# Mutating a minibinder against a Rieske domain protein

The target is a Rieske domain-containing protein from Gammaproteobacteria.

Target sequence: MQRRNFFKACAGLSIAAVDITANRVEAKTKKPEKMRPQVGDLLVHYDIEEGIKPILVSELELYVEQTMAFPQDSISKIVRNGSRFNKVMVIRLDPEEMDEKTLANSVNGVVAYSAICTHQGCDVNAYLKDSKEFFCFCHLSRYDPLKQGHVTNGPAQRKLAMLPLEQIGDQLIVRKKFTRKPGPA

Starting binder: QQEKNRRLMRRRMRSMQQMLKDPEMRRIFDEWDEAQSEESLRRMENGEEAAFRRFVRDLEEMRRKARQQ

Co-folded model of the target and the binder:
């Protein structure tokens, strides 16, 4: 009985395609593409195939998989994708379900978090719709985006960094720097 | 909608590739995979959310048990 067709394809792809280079956290940098998100940055989609385009609030559905983003300097137009620690995940939720601090950092139900797991620095790529939690595949950490990105299960021990937002037109603008250091301590 | 589903499946595949680089998680995943029926795997391949939820919970339980030893 052939039980493994889907996951054989996954395993085969991972051998050929993935080279995880563990980059240490960039504590401080002068290069614009490596600088942490700055006040006034525009959040843009991260997608090699479709290029760079602004995230539009009107297109975000409630309680679905987060959209990955990078901050873009609004003047120079340089995207800060020179460090993976600038990767941000954006999700839209019901403001009435957020705790007070999460609501204060959100706009029109939209909240942004560092996409970098606080356990060992993997990407937090999944969302569990029934429990409304971010999920990191690497070691199965879960986070609650309704409550400041705190850990709800798994080995992570620190909250995700939040990126406080404001909205101008249909676009998302960074209102304050990350609330804490992204990624592992 | 079809494009959103393709992006979701690509994202999940990349995440699983990252997970499988860890030897402990590779062993747990291989054990999980060996225990699955053809129907269970087919439901995962079809992208059923209930199957994905069970996959996640199964891995969590297996990791918890492995670390209690």
């Amino acid at each position: 009985m052939q039980r493994r067709n889907f996951f054989k394809a996954c395993a085969g792809l991972s051998i050929a395609a993935v080279d995880i280079t563990a980059n240490r956290v960039e504590a401080k940098t002068k290069k614009p593409e490596k600088m942490r998100p700055q006040v006034g940055d525009l959040l843009v989609h991260y997608d090699i195939e479709e290029g760079i385009k602004p995230i539009l609030v009107s297109e975000l559905e409630l309680y679905v998989e987060q959209t990955m983003a990078f901050p873009q300097d609004s003047i120079s137009k340089i995207v800060r994708n020179g460090s993976r620690f600038n990767k941000v995940m954006v999700i839209r939720l019901d403001p009435e379900e957020m705790d007070e601090k999460t609501l204060a950092n959100s706009v029109n139900g939209v909240v942004a978090y560092s996409a970098i797991c606080t356990h060992q620095g993997c990407d937090v790529n999944a969302y569990l719709k029934d429990s409304k939690e971010f999920f990191c595949f690497c070691h199965l950490s879960r986070y609650d985006p309704l409550k400041q990105g705190h850990v709800t299960n798994g080995p992570a021990q620190r909250k995700l960094a939040m990126l406080p937002l404001e909205q101008i037109g249909d676009q998302l603008i960074v209102r304050k720097k990350f609330t804490r250091k992204p990624g592992p301590a | 909608q079809q494009e959103k589903n393709r992006r979701l499946m690509r994202r999940r595949m990349r995440s699983m590739q990252q997970m499988l680089k860890d030897p402990e998680m590779r062993r747990i995943f291989d054990e999980w995979d060996e225990a699955q029926s053809e129907e269970s795997l087919r439901r995962m391949e079809n992208g059923e959310e209930a199957a994905f939820r069970r996959f996640v919970r199964d891995l969590e339980e297996m990791r918890r048990k492995a670390r209690q030893q």

Every structure and binding effect here is computed, not measured.

1. What do R7A, L59K and E60R do to complex formation? Binder Arg7 pairs with target Glu50, Leu59 packs on target Leu140, and Glu60 meets target Leu140, Arg142 and Asn153. Prediction: binding is strongly disfavoured. No reliable pose emerges. Plausibly, Arg60 repels Arg142 and Lys59 brings charge to a greasy contact.

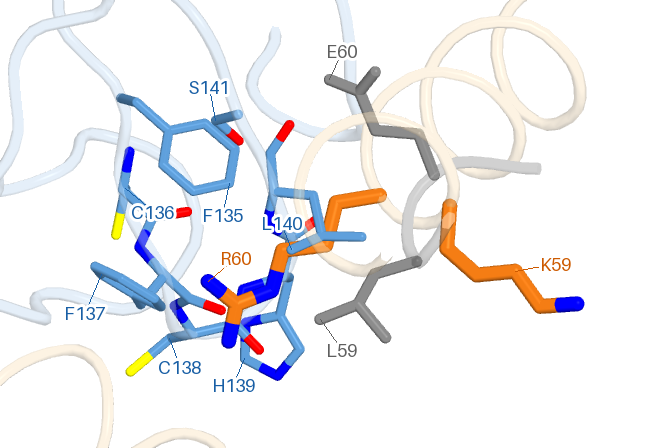
E60R and L59K overlaid on the earlier pose near target Phe135 to Ser141, with old side chains gray, new ones orange and target residues blue. Only one of the repeated predictions is pictured each time, with dashes for its possible hydrogen bonds; the text counts only contacts that most of the models share.

2. Does R12Y help or harm? Binder Arg12 forms a salt bridge with target Glu65. Prediction: it harms badly. The binder finds no convincing placement. Losing the bridge may matter in this particular sequence, but the cause remains open.

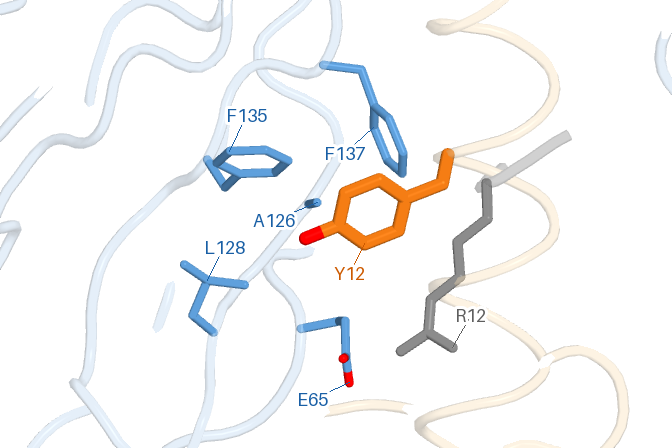
R12Y overlaid on the earlier pose near target Glu65, Ala126 and Phe137.

3. Is Q17E with E34Q and M44L an improvement? Binder Gln17 rests on target Leu13 and Ser14, Glu34 grazes target Arg4, and Met44 lies against target Phe7. Prediction: no, it's on par. Glu17 only brushes the target, Gln34 makes a backbone hydrogen bond with target Arg3, and Leu44 moves to target Phe6. Gains and losses may cancel, and the starting binder remains the working design.

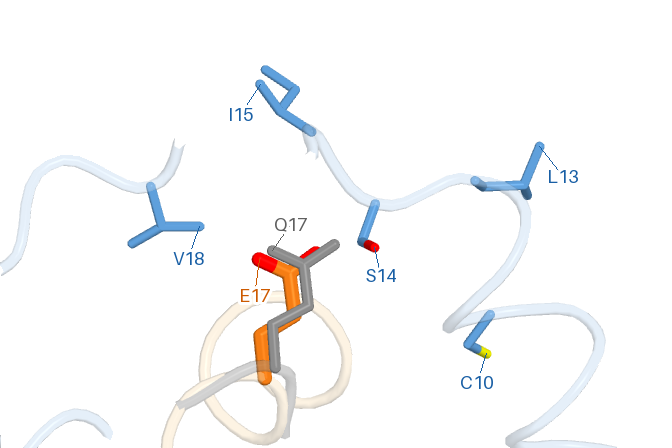
Q17E near target Leu13, Ser14 and Ile15.

4. True or false: Q36H boosts affinity? Binder Gln36 sits in a loop with no lasting target contact. Prediction: false, affinity goes down. His36 makes none either, but the pose shifts, and binder Met9 and Met13 lose their packing near the target's N-terminus. The effect seems indirect, perhaps through the loop's shape.

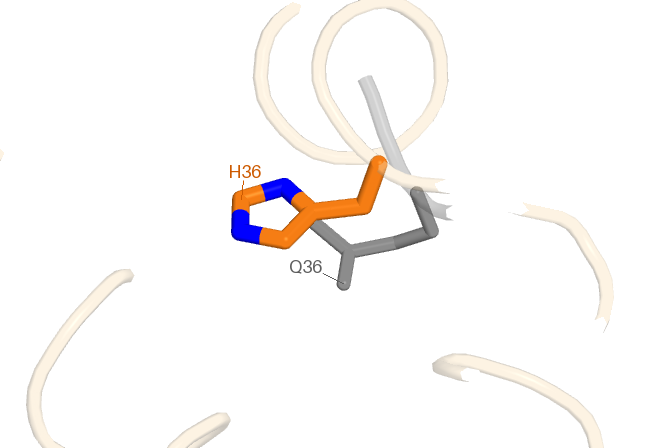
Q36H, with no target residue close enough to draw.

5. How do R11Q, F29Y and A35L affect complex formation? Binder Arg11 hydrogen-bonds to the backbone of target Gln66 and Asn125, Phe29 packs on target Phe7, and Ala35 has no steady partner. Prediction: binding is disfavoured. Tyr29 adds a hydrogen bond to Phe7's backbone, but neither Gln11 nor Leu35 holds the target. Glutamine may be too short to replace arginine.

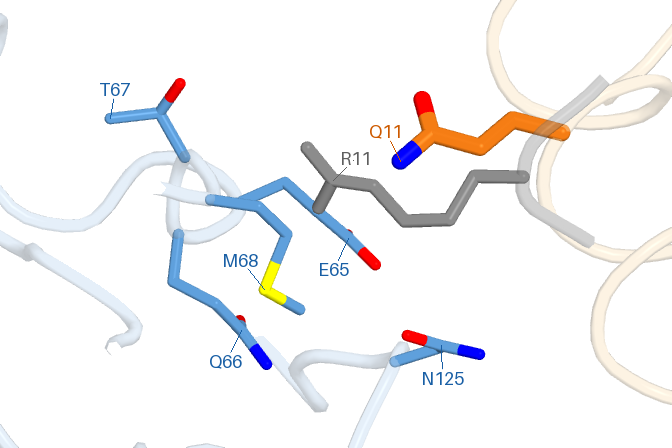
R11Q near target Glu65, Gln66 and Asn125.

6. Do Q18L, E45V and F55W help or harm? Binder Gln18 skims target Asp123 and Cys138, Glu45 hydrogen-bonds to target Phe6's backbone, and Phe55 presses on target Phe137. Prediction: they harm badly. The complex has no dependable pose. Valine cannot make that side-chain hydrogen bond, and tryptophan may crowd Phe137.

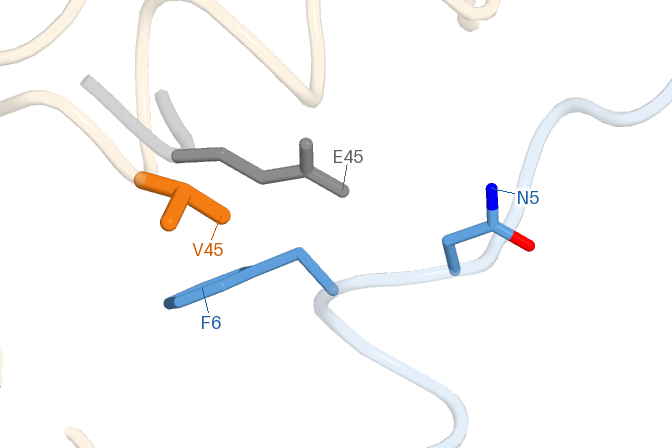
E45V overlaid on the earlier pose near target Asn5 and Phe6.

7. Does R11Q with Q36N and L59V improve on the working design? Binder Arg11 grips the target backbone, Gln36 is free of the target, and Leu59 meets target Leu140. Prediction: no, it's a step backward. Val59 still reaches Leu140, and Asn36 stays unengaged. Gln11 leans on target Asn125 without arginine's backbone bonds, again a likely cost.

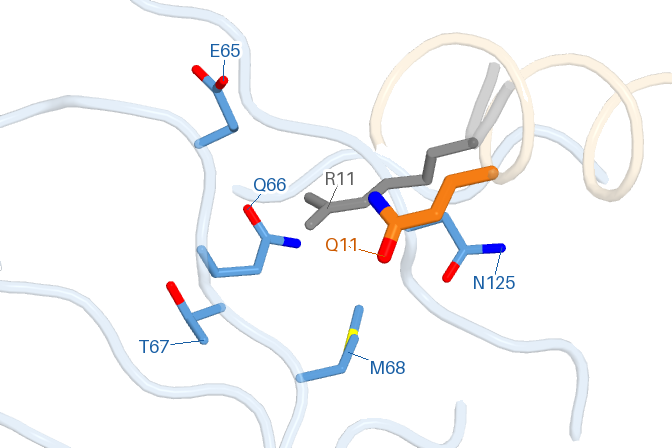
R11Q beside target Gln66, Met68 and Asn125.

8. True or false: E3Q, L41Y and E45W raise affinity? Binder Glu3 has no regular partner, Leu41 packs on target Arg4 and Phe7, and Glu45 contacts target Phe6. Prediction: false, affinity falls sharply. No trustworthy arrangement appears. The two large rings might not fit against the target's N-terminal stretch.

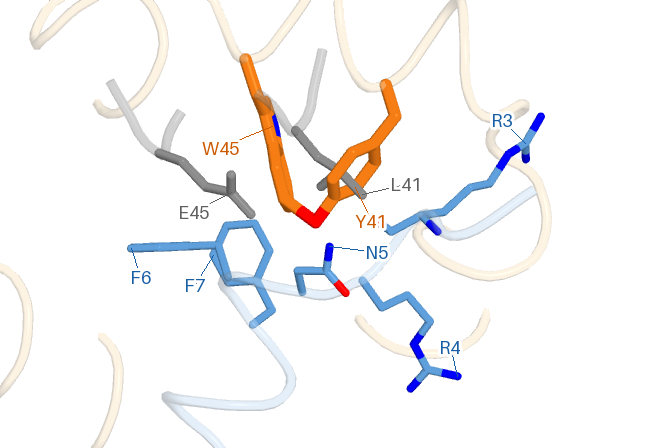
E45W and L41Y overlaid on the earlier pose near target Arg3 to Phe7.

9. What does R53L do to complex formation? Binder Arg53, on the fourth helix, forms a salt bridge with target Asp130. Prediction: binding is favoured. Leu53 still touches Asp130 and now also packs on target Leu128. Extending the hydrophobic patch of binder Phe52 and Val56 is probably worth more than the charge pair. This becomes the working design.

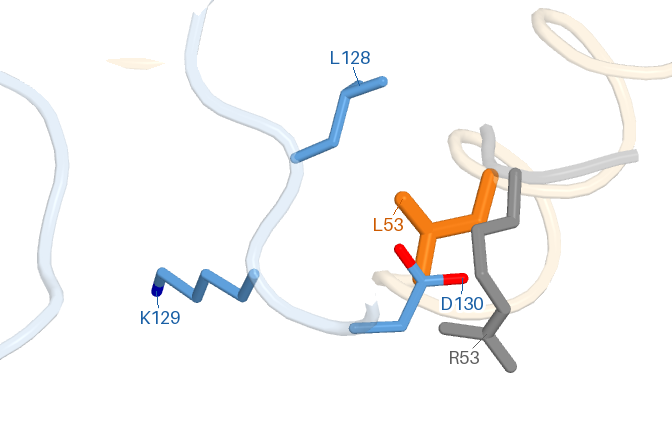
R53L beside target Leu128, Lys129 and Asp130.

10. Do M9F, R12Y and D33Y help or harm? Binder Met9 lies on target Phe6, Arg12 pairs with target Glu65, and Asp33 grazes target Arg3 and Phe7. Prediction: they help. Tyr12 packs on target Asn125, Ala126 and Phe137 and hydrogen-bonds to target Tyr127's backbone, while Phe9 and Tyr33 make no steady contact. Tyr12 looks like the contributor, its ring packing while its hydroxyl finds a partner. Yet R12Y alone fared badly in step 2, so it seems to depend on Leu53 or its companion mutations. All three join the working design.

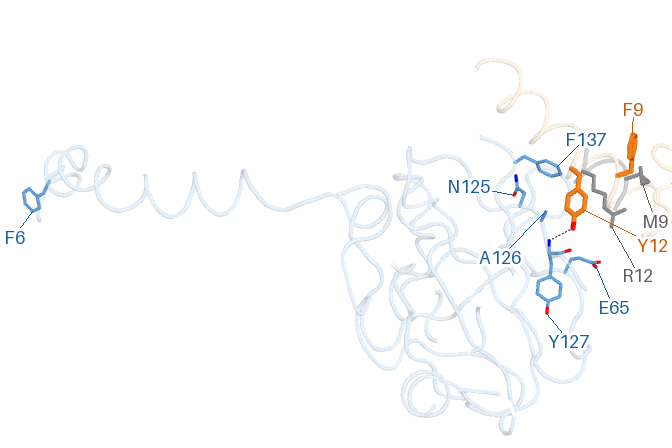
R12Y and M9F with target Phe6, Asn125, Ala126, Tyr127 and Phe137.

11. Is R11H with D22N and E60L an improvement? Binder Arg11 bonds to the target backbone, Asp22 to target His139, and Glu60 to target Arg142 and Asn153. Prediction: no, it's a long step backward. His11 merely packs on target Asn125, Asn22 lets go, and Leu60 keeps only target Leu140, which binder Leu59 loses. Giving up these polar anchors together probably explains the drop.

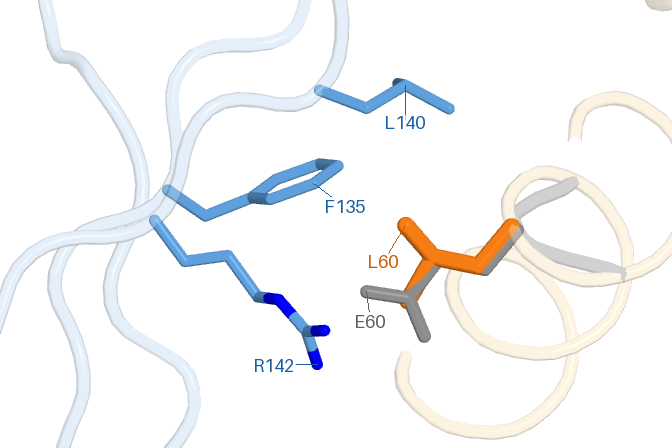
E60L near target Phe135, Leu140 and Arg142, with the old binder overlaid on the new pose.

12. True or false: Y33D, L53E and R63N boost affinity? Binder Tyr33 has no stable contact, Leu53 sits on target Leu128 and Asp130, and Arg63 lies along target Leu140. Prediction: false, affinity drops steeply. The pose becomes uncertain. Glu53 would face Asp130 with like charge, and Asn63 may fall short of Leu140.

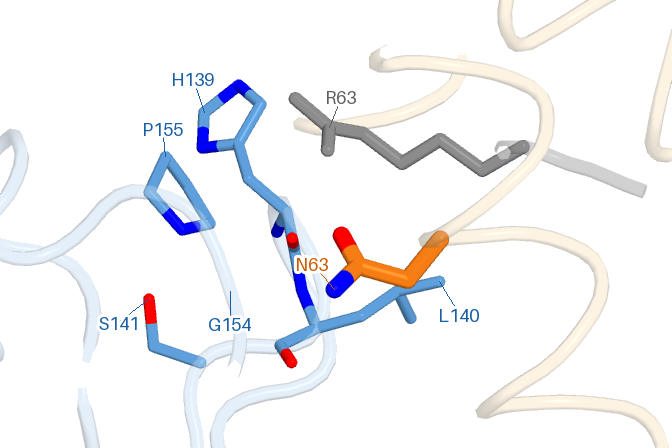
R63N overlaid on the earlier pose near target His139, Leu140 and Pro155.

13. How does M13L affect complex formation? Binder Met13, on the first helix, no longer has a steady target partner. Prediction: binding is essentially unaffected. Leu13 picks up target Cys10, while binder Ser15 loses its packing on target Asn125. The trade looks even, and Met13 stays.

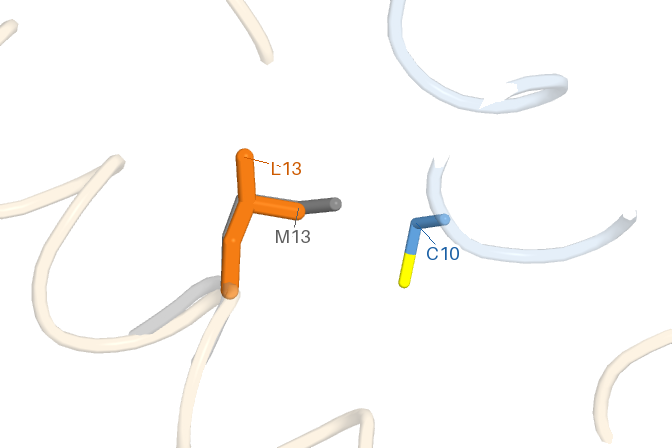
M13L beside target Cys10, with the old binder overlaid on the new pose.

14. Do E49Q, L53Y and L59W help or harm? Binder Glu49 rests on target Lys129, Leu53 on target Leu128 and Asp130, and Leu59 on target Leu140. Prediction: they harm badly. No credible pose is found. Aromatics may be too bulky for these leucine sites, though no mutation is isolated.

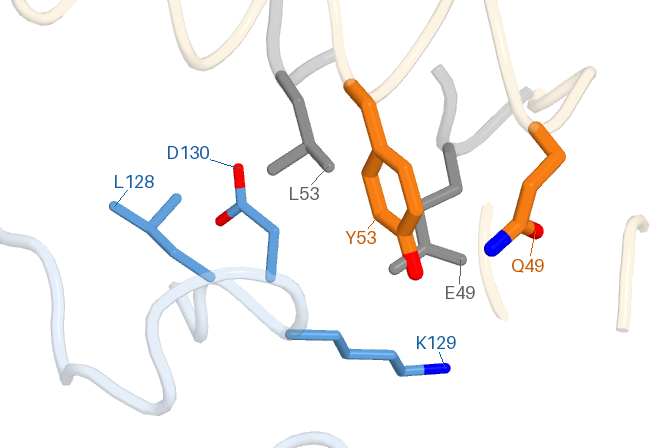
L53Y and E49Q overlaid on the earlier pose near target Leu128, Lys129 and Asp130.

15. Does E34A improve on the working design? Binder Glu34, on the second helix, makes no lasting target contact. Prediction: no, it's about level. Ala34 makes none either, suggesting the position matters little. Glu34 stays.

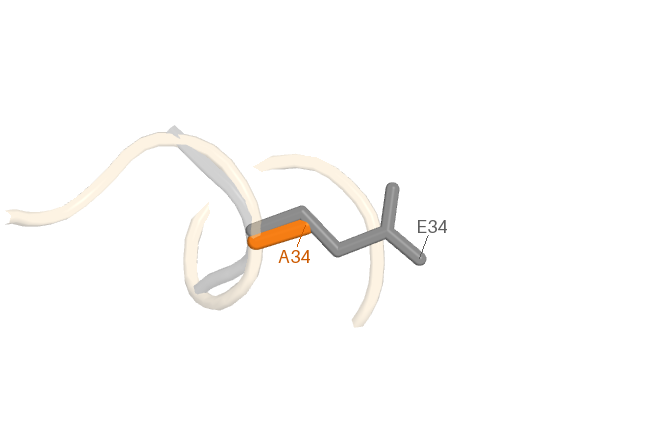
E34A with the old binder overlaid on the new pose and no target residue close enough to draw.

16. True or false: R11E, Q18L and L59K raise affinity? Binder Arg11 bonds to the backbone of target Gln66 and Asn125, Gln18 brushes target Cys138, and Leu59 packs on target Leu140. Prediction: false, affinity plunges. The binder has no well-defined placement. Glutamate cannot donate arginine's hydrogen bonds and may repel target Glu65, while lysine probably suits Leu140 poorly.

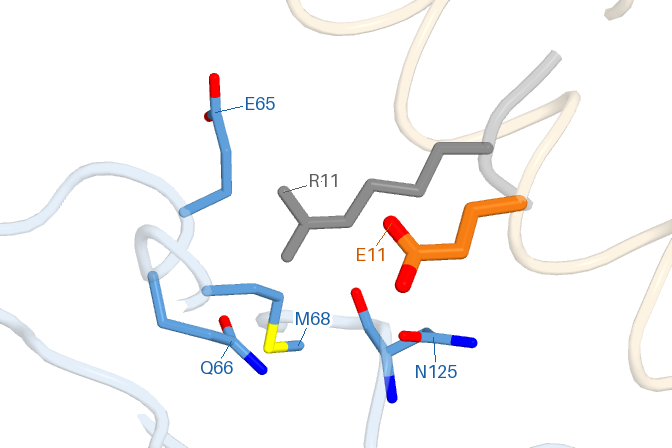
R11E overlaid on the earlier pose near target Glu65, Gln66 and Asn125.

The best design comes from step 10 and carries M9F, R12Y, D33Y and R53L. It has a confidently modelled interface and is predicted to bind better than the start.

Final binder: QQEKNRRLFRRYMRSMQQMLKDPEMRRIFDEWYEAQSEESLRRMENGEEAAFLRFVRDLEEMRRKARQQ

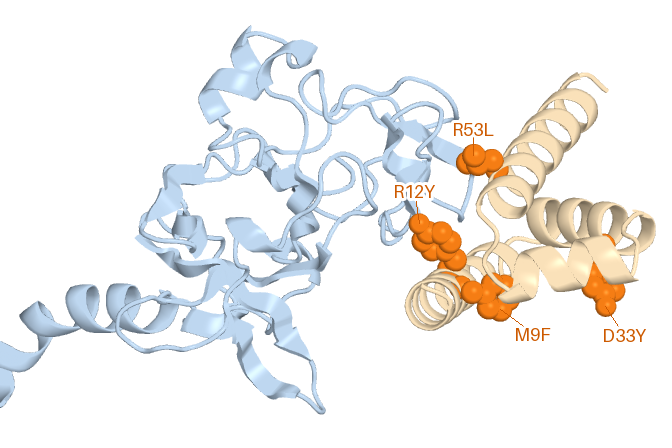
The final complex, with the target pale blue, the binder pale orange and the mutated side chains as orange spheres.

So what does this target want? The predictions favour hydrophobic coverage, mostly from the binder's first and fourth helices. Binder Tyr12, Met16, Met19, Phe52 and Phe55 gather on target Phe137. Binder Phe52, Leu53 and Val56 cover target Leu128, while Met25, Leu59 and Arg63 meet target Leu140. Leucine at 53 is the only gain traced to a single mutation, and tyrosine at 12 is favoured only alongside other changes.

The predictions also favour keeping the polar anchors: a long hydrogen-bond donor at binder position 11 for the target backbone, aspartate at 22 for target His139, and glutamate at 60 for target Arg142 and Asn153.

They argue against replacing binder Arg11, Leu59 or Glu60, and against acidic or bulky residues at 53, although that evidence comes from combined mutations. Even residues off the interface deserve care: changing binder position 34 is predicted to be harmless, but histidine at loop position 36 is predicted to weaken binding.